# Mutating a minibinder against a bacterial IS200-like transposase domain protein

The target, a bacterial transposase IS200-like domain-containing protein: MPNYLRYFQPGGTFFFTVVTAERRPLFSDETARIYLRIAFRTVQADLPFEVTAMVLLPDHIHCIWTLPEDDTNYAARWSCVKRHFSKRWIADHDETAISSARRKHRECGVWQKRFWEHRIRDETDLIHHVNYIHYNPQKHSLVSCPHAWPWSSFHRWVKEGYYREDWLCTCEGRQPVTPDFGQIALMGE

The starting design, a 66-residue minibinder: MKLTKRERASRRRRARAKLRLSMSKEAYAEWEVKQAKRDDKEDGFDDFGADDLSGYTDEEVEAILE

This is the structural model for those sequences.
């Protein structure tokens, strides 16, 4: 039985959903994915967090972060991530010179203002949310199998022994039993 | 001596800081993009959130710290 406790810190592990403005499919673009990775790394250098699990959908992100002990400031981290991403993204896609005020306004239009957060309560709650993250591309009918979605932590969790590679695969008429996800807030999907 | 996971992460964090100070702003920005492109291409998402030195061996990290 895999040991999920190595990934859980009571009171310091959080699930998030963050959505693009107007649900634009930004993350279908390789450059957007590169800018998001850089934004994470930049923020992590000053405001540490571990990415316990993550999936990147075209128009939204689901992830689980583990923050350092006695640090619950996920809001500052997301604010910085969004700012760093938006600056690069807008600079690449803005064909006209503009004032700082105009640029700042466009940066606010890249992401929905609200994000959804849930503090992971215990190991069972962690398992439910990790499974939900890895199942999510299949739930959205983007793939027939979780392993077919490239922008997912699923592959790392397979390498670590938590899943079979064919977990929940519906190829060739297979009908796996969908796991119990518990009560997961689905707002922002 | 072998490094714990925490010690390894600490050394990589320090090496990144040293690289940042040793480069112009523009050179560092280009380096960040290069690392992110390599990681996105090679392993997709395995270490999303791993530091920029994920492609460096421990020996290379120590060379940066020296």
């Amino acid at each position: 039985m895999p040991n999920y406790l190595r990934y859980f810190q009571p009171g310091g592990t959080f699930f998030f959903t963050v959505v693009t403005a107007e649900r634009r499919p930004l993350f279908s673009d390789e450059t957007a994915r590169i800018y998001l990775r850089i934004a994470f790394r930049t923020v992590q250098a000053d405001l540490p967090f571990e990415v316990t699990a993550m999936v990147l959908l075209p128009d939204h992100i689901h992830c689980i972060w583990t923050l350092p002990e006695d640090d619950t400031n996920y809001a500052a981290r997301w604010s910085c991530v969004k700012r760093h991403f938006s600056k690069r993204w807008i600079a690449d896609h803005d064909e006209t010179a503009i004032s700082s005020a105009r640029r700042k306004h466009r940066e606010c239009g890249v992401w929905q203002k609200r994000f959804w957060e849930h503090r992971i309560r215990d190991e069972t709650d962690l398992i439910h949310h990790v499974n939900y993250i890895h199942y999510n591309p299949q739930k959205h009918s983007l793939v027939s199998c979780p392993h077919a979605w490239p922008w997912s932590s699923f592959h790392r969790w397979v390498k670590e022994g938590y899943y079979r590679e064919d977990w929940l695969c519906t190829c060739e008429g297979r009908q796996p039993v969908t796991p119990d996800f518990g009560q997961i807030a689905l707002m922002g999907e | 001596m072998k490094l714990t996971k925490r010690e390894r992460a600490s050394r990589r964090r320090r090496a990144r800081a040293k690289l940042r100070l040793s480069m112009s702003k523009e050179a560092y920005a280009e380096w960040e993009v290069k690392q992110a492109k390599r990681d996105d291409k090679e392993d997709g998402f395995d270490d999303f959130g791993a530091d920029d030195l994920s492609g460096y061996t421990d020996e290379e990290v120590e060379a940066i710290l020296e």

The site centres on a target helix carrying Arg33, Ile34, Leu36, Arg37, Ile38, Phe40 and Arg41, together with strand residues Met54 and Leu56, Arg88, and the stretch from Pro150 to Lys159. It mixes hydrophobic and positively charged side chains. The binder has two helices followed by an acidic loop. Each round mutates the parent sequence, meaning the best design so far. All structures and binding changes are computational predictions, unconfirmed by measurement.

## 1. F45D

Binder Phe45, in the loop, rests against target Met54, Leu56, Trp151 and Ser152. Versus the parent sequence, the F45D variant is predicted to be the weaker binder, and is dropped. It cannot be placed reliably on the target, probably because a small, charged side chain makes a poor substitute for a ring on this largely hydrophobic patch.

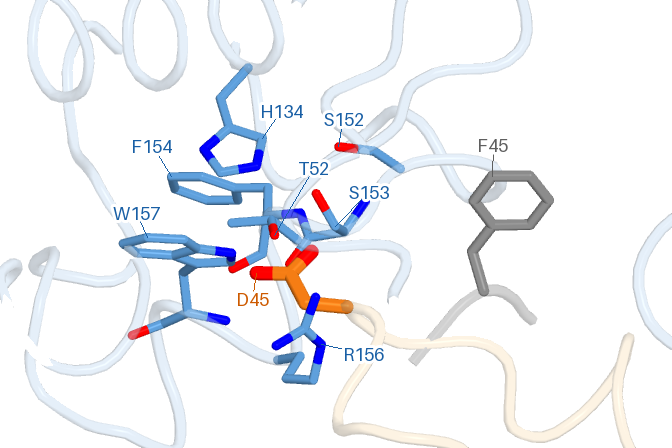
F45D overlaid on the parent's pose near target Ser152, Ser153 and Trp157, with the old side chain gray, the new one orange and target residues blue. In every panel, a dashed line is a polar contact in that particular model; some don't hold up in repeat predictions, and the text doesn't count them.

## 2. A29G

Binder Ala29, in the second helix, only grazes target Arg88. With A29G, predicted affinity holds, and the parent stays. Glycine grazes the same arginine, suggesting that the methyl group adds little. Salt bridges from binder Asp40 to target Arg33 and binder Asp46 to target Lys159 disappear without evident cost.

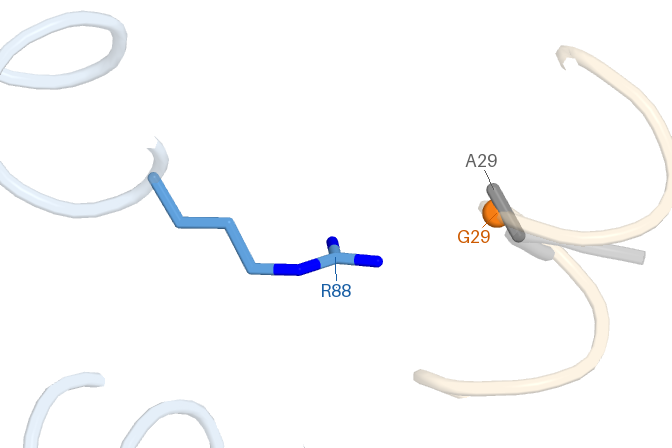
A29G beside target Arg88.

## 3. E32D and Q35M

In the binder's second helix, Glu32 lies against target Ile38 and forms a salt bridge with Arg88, while Gln35 brushes target Arg41. I read this pair as a non-event for predicted binding, and neither mutation is kept. Asp32 retains the Ile38 contact and its charge but loses the bridge, and Met35 finds no lasting partner. That particular bridge seems dispensable here, although new loop contacts could mask its loss.

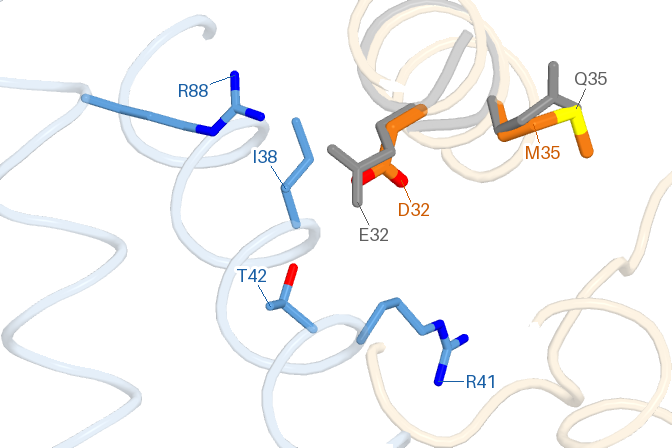
E32D and Q35M with target Ile38, Arg41, Thr42 and Arg88.

## 4. Q35N

Binder Gln35, with its marginal contact to target Arg41, now changes alone. Versus the parent sequence, the Q35N variant is the stronger binder in the model, and becomes the new parent. Asn35 has no persistent target contact, so its own interactions do not explain the gain. The pose shifts, however, and binder Glu32 gains a hydrogen bond to target Thr42 and binder Asp46 a salt bridge to target Arg37. The benefit may therefore be indirect.

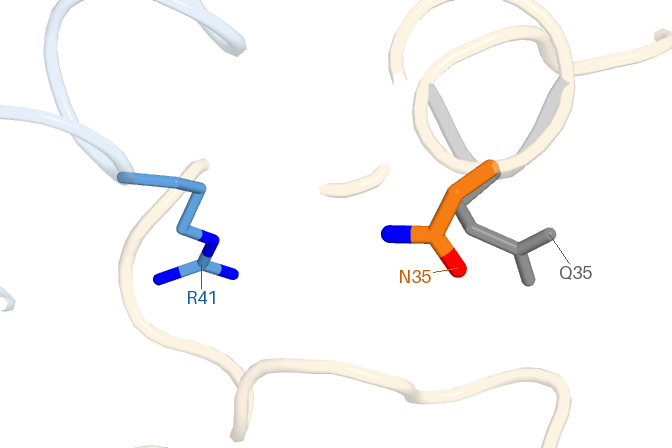
Q35N near target Arg41.

## 5. D40E and D47G

In this parent, binder Asp40 in the second helix has no stable target contact, while loop residue Asp47 packs against target Ser153 and Arg156 and forms a salt bridge with the latter. As a result of D40E and D47G, predicted affinity increases greatly, and both are carried forward.

Glu40 reaches target Ile34, despite the like-charged Glu30 nearby, and Gly47 skims the target around Met54 and Ser153. Binder Phe45 regains target Ser152, and the backbone of binder Asp46 hydrogen-bonds to target Arg156. Glycine's small size and flexibility may let the loop settle, but the two mutations cannot be credited separately.

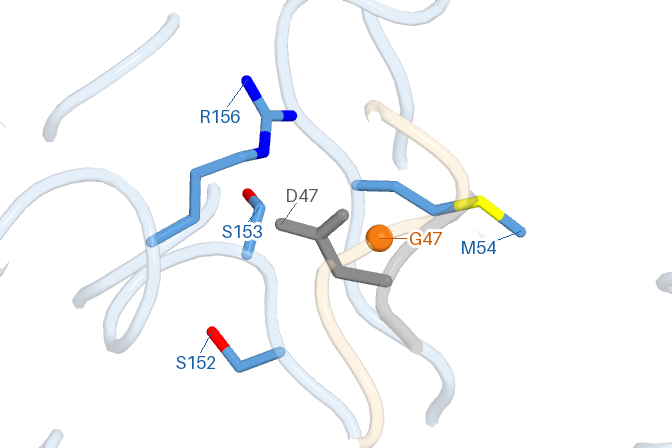
D47G among target Met54, Ser152, Ser153 and Arg156.

## 6. E32F and A36I

Binder Glu32 engages target Ile38, Thr42 and Arg88, and Ala36, a helical turn along, also rests on Ile38. I take this pair to be a large loss for predicted binding, and it is discarded. No dependable pose emerges. Removing the charge or crowding the helices with bulkier side chains could be responsible.

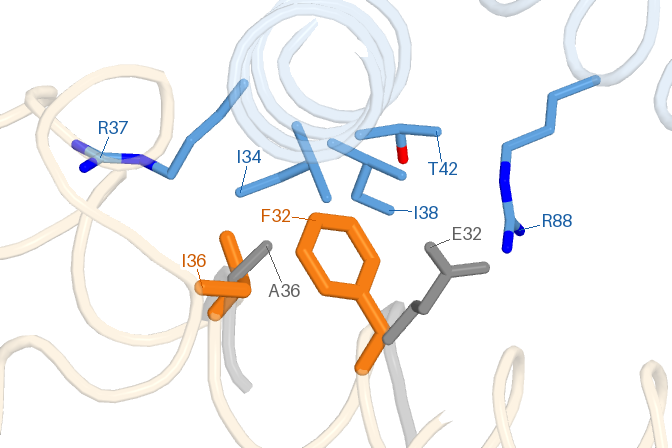
E32F and A36I overlaid on the parent's pose, with target Ile34, Ile38, Thr42 and Arg88.

## 7. A50M

Binder Ala50, in the loop, hydrogen-bonds to target Arg41 through its backbone. Versus the parent sequence, the A50M variant is expected to bind more weakly, and is set aside. The hydrogen bond survives, and some packing is even added elsewhere, so the contacts leave the decline unexplained.

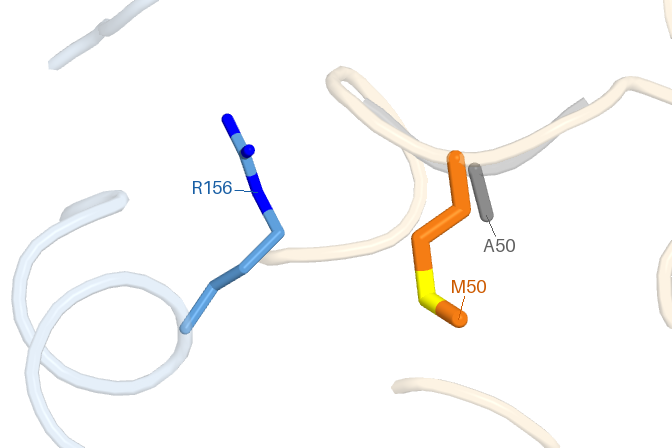
A50M near target Arg156.

## 8. D52V

Binder Asp52, further along the loop, lies against target Arg41. As a result of D52V, computed affinity decreases, and the parent stays. Valine still touches Arg41, but backbone hydrogen bonds from binder Ala29, Asp46 and Phe48 to target Arg88, Arg156 and Arg41, respectively, are lost. An acidic side chain beside the arginine may help position the loop.

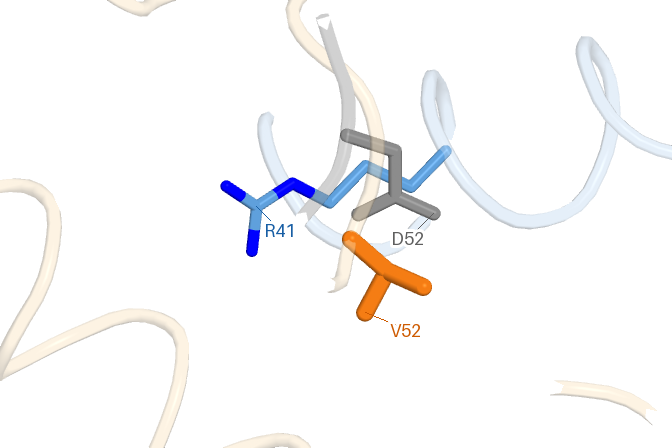
D52V against target Arg41.

## 9. R6K

Binder Arg6, in the first helix, makes no regular contact with the target. I read R6K as neutral for predicted binding, and it is not adopted. Lysine only brushes target Gln9 and Glu50, as befits a charge-preserving exchange at the edge of the interface.

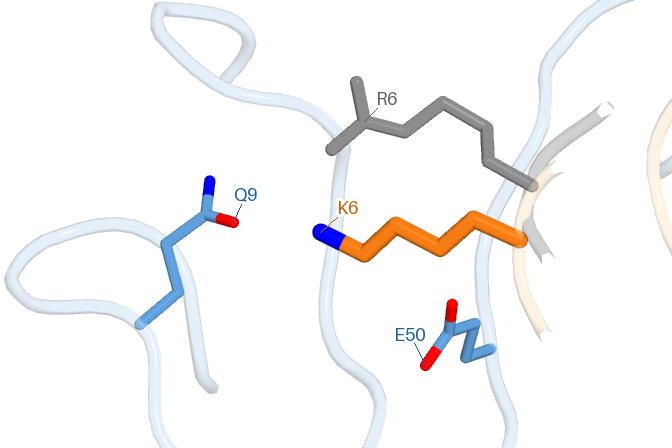
R6K near target Gln9 and Glu50.

## 10. E32Q

Binder Glu32, which contacts target Ile38, Thr42 and Arg88, is replaced by its uncharged counterpart. Versus the parent sequence, the E32Q variant is predicted to be much the weaker binder, and is rejected. Gln32 keeps Ile38, but loses the Thr42 bond and offers Arg88 only a hydrogen bond. The backbone bonds of binder Asp46 and Phe48 also go. Since aspartate was tolerated in round 3 without a salt bridge, albeit in another background, the negative charge probably matters more than any one pairing.

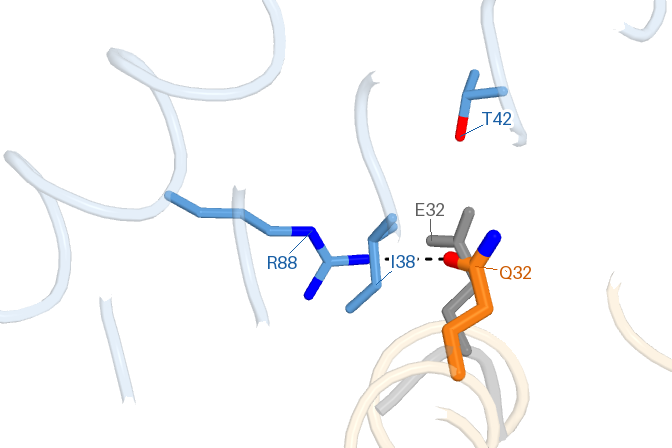
E32Q with target Ile38, Thr42 and Arg88.

## 11. F48W

Binder Phe48, in the loop, nestles among target Leu36, Arg37, Phe40 and Met54, with its backbone hydrogen-bonded to Arg41. As a result of F48W, predicted affinity decreases sharply, so phenylalanine stays. Tryptophan keeps those packing partners and also reaches target Leu56, yet the Arg41 bond is lost, as is the one from binder Asp46 to target Arg156. The larger ring seems to fit only by displacing the loop backbone.

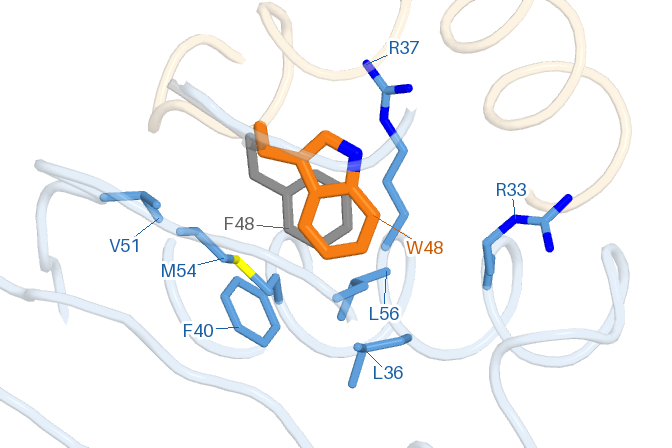
F48W among target Leu36, Arg37, Phe40, Met54 and Leu56.

## 12. R13V and G47F

Binder Arg13, in the first helix, grazes target Gln44 and Ala45, while loop residue Gly47 skims the surface near target Met54 and Ser153. I see this pair as a loss for modelled binding, and neither is retained. Val13 has no lasting contact. Phe47 settles against target Arg37, Phe40 and Met54 and bonds to Arg41 through its backbone, while binder Phe48 loses target Leu36 and Arg37. The rings appear to compete for one pocket, though R13V may also contribute.

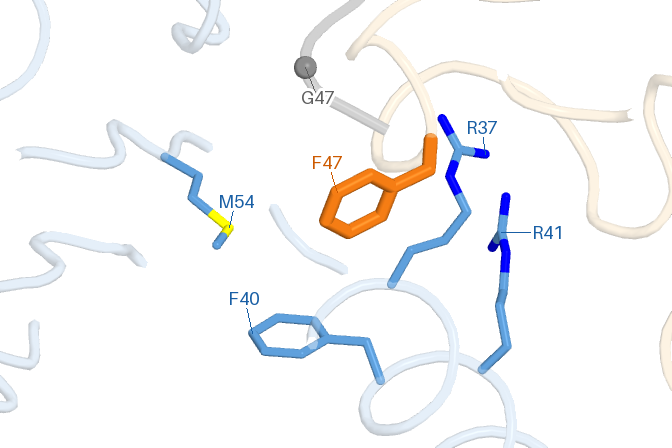
G47F with target Arg37, Phe40, Arg41 and Met54, the old binder overlaid on the new pose.

## 13. Y28F

Binder Tyr28, in the second helix, has no consistent target contact. Versus the parent sequence, the Y28F variant is predicted to be the stronger binder, and becomes the new parent. Phe28 likewise lacks a partner, and the only addition brings binder Lys5 near the like-charged target Arg6. These contacts do not account for the gain; removing the hydroxyl might affect the binder's own packing.

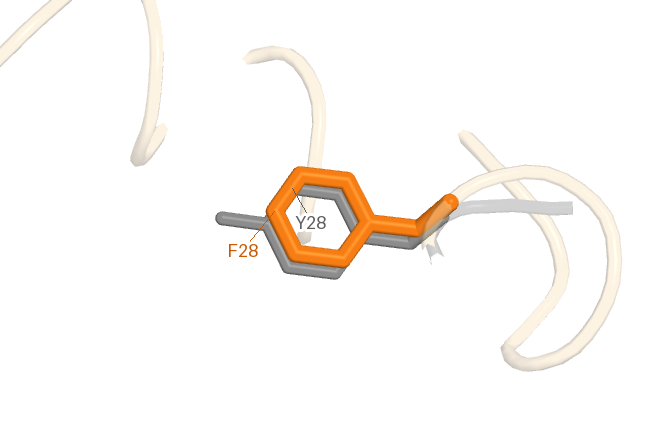
Y28F, with no target residue close enough to draw.

## 14. D51P

Binder Asp51, in the loop, makes only glancing contact with target Arg41. With D51P, computed affinity holds, and the parent is unchanged. Proline sits just as lightly against Arg41, suggesting that this position needs neither a charge nor much backbone freedom.

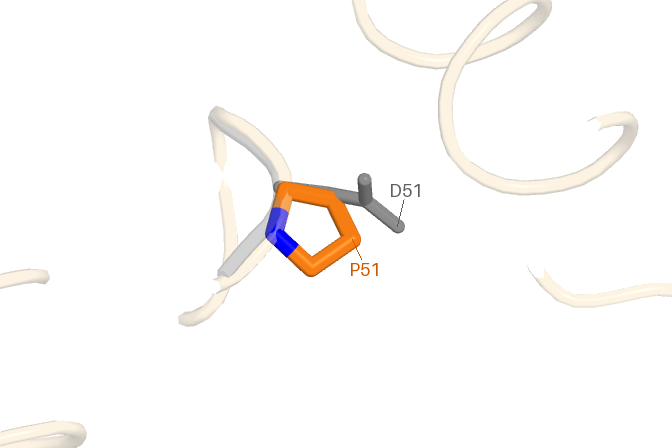
D51P, with no target residue within drawing range.

## 15. R16E

Binder Arg16, in the first helix, packs against target Arg41. I read R16E as a large loss for predicted binding, and it is discarded. Although opposite charges might seem a better match, Glu16 forms no stable contact. Binder Asp51 and Asp52 make new bonds to target Arg41, while binder Glu32 and Phe48 lose their hydrogen bonds to target Thr42 and Arg41. Arginines can stack despite their charge, and Arg16 may help orient its partner.

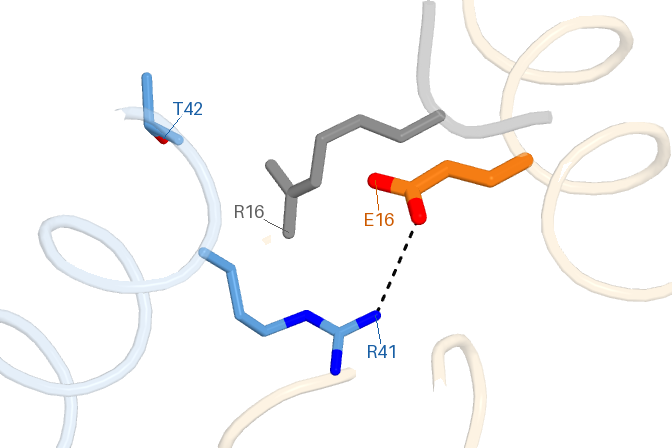
R16E near target Arg41 and Thr42.

## 16. E40R

Binder Glu40 lightly touches target Ile34 and Arg37 in this parent. Versus the parent sequence, the E40R variant is expected to bind far more weakly, and is dropped. Arg40 finds no steady partner, and the backbone bonds of binder Asp46 and Phe48 vanish, although binder Asp39 gains salt bridges. A positive charge probably sits poorly near target Arg33 and Arg37.

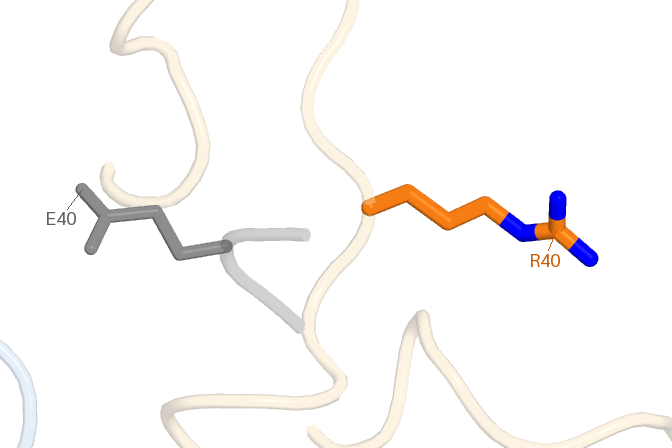
E40R, the old binder overlaid on the new pose, with no target residue near enough to draw.

## 17. R16E and V33Q

Binder Arg16 rests on target Arg41, and Val33, in the second helix, grazes target Ile38 and Arg88. As a result of R16E and V33Q, predicted affinity decreases steeply, and the parent stays. Gln33 packs against target Ile34 and Tyr35, but Glu16 scarcely meets Arg41, and binder Glu32, Asp46 and Phe48 lose hydrogen bonds. R16E alone was similarly costly, so V33Q offers no evident rescue, and its own effect is unknown.

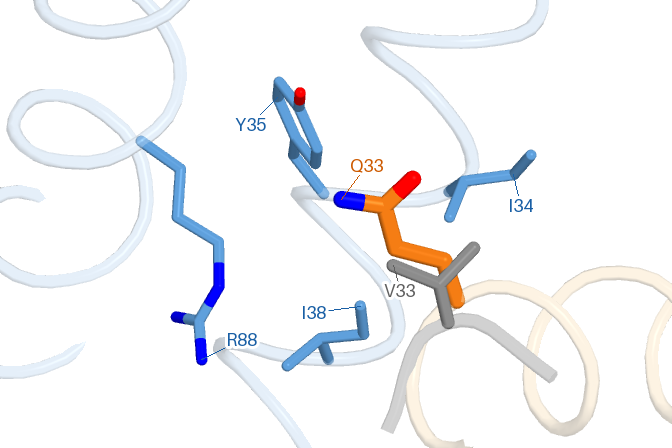
V33Q with target Ile34, Tyr35, Ile38 and Arg88.

## 18. F45K and D51E

In the binder's loop, Phe45 lies on target Leu56, Trp151 and Ser152, while Asp51 brushes target Arg41. I take this pair to be a large loss for predicted binding, and it is not kept. Lys45 makes no lasting contact, binder Asp46 loses its backbone bond to target Arg156, and Glu51 behaves much like aspartate. Rounds 1 and 14 make the missing ring the likelier cause, though the mutations are not separated here.

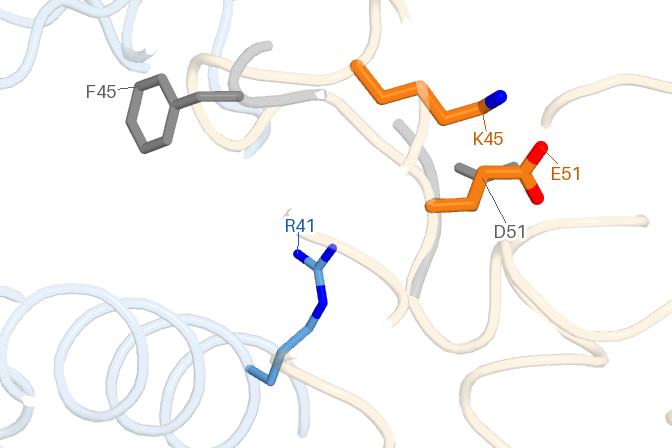
F45K and D51E with target Arg41, the old binder overlaid on the new pose.

## The final design

The best design is the parent established in round 13: MKLTKRERASRRRRARAKLRLSMSKEAFAEWEVKNAKRDEKEDGFDGFGADDLSGYTDEEVEAILE

It carries Y28F, Q35N, D40E and D47G, has a confidently modelled interface, and is predicted to bind far better than the starting design.

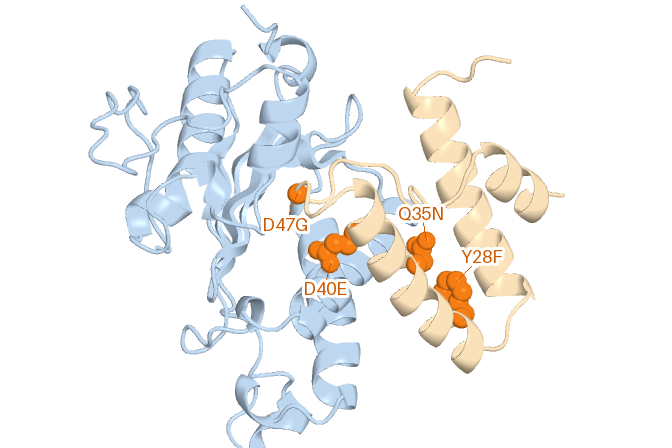
The final complex, with the target pale blue, the binder pale orange and side chains that differ from the start as orange spheres.

## What the target wants

The predictions favor two phenylalanines in the binder's loop: Phe45 on target Leu56, Trp151 and Ser152, and Phe48 among target Leu36, Arg37, Phe40 and Met54. Backbone hydrogen bonds from binder Asp46 to target Arg156 and binder Phe48 to target Arg41 accompany this arrangement, and one or both disappear in many variants predicted to be weaker. Aspartate is preferred to valine at binder position 52, and alanine to methionine at 50.

In the binder's helices, the predictions favor an acid at 32, near target Thr42 and Arg88, and arginine at 16, against target Arg41. Binder Ala36 and Lys37 cover target Ile38 and Ile34. Glu40 and Gly47 are favored as a pair, while Asn35 and Phe28 help without steady target contact. Positions 6, 29 and 51 tolerate the single substitutions tried.

The predictions argue against a charge at binder position 45, a larger ring at 48, a neutral residue at 32, charge reversal at 16 or 40 and, less certainly, a competing ring at 47. Added packing or salt bridges do not appear to compensate for disturbing the loop's backbone bonds.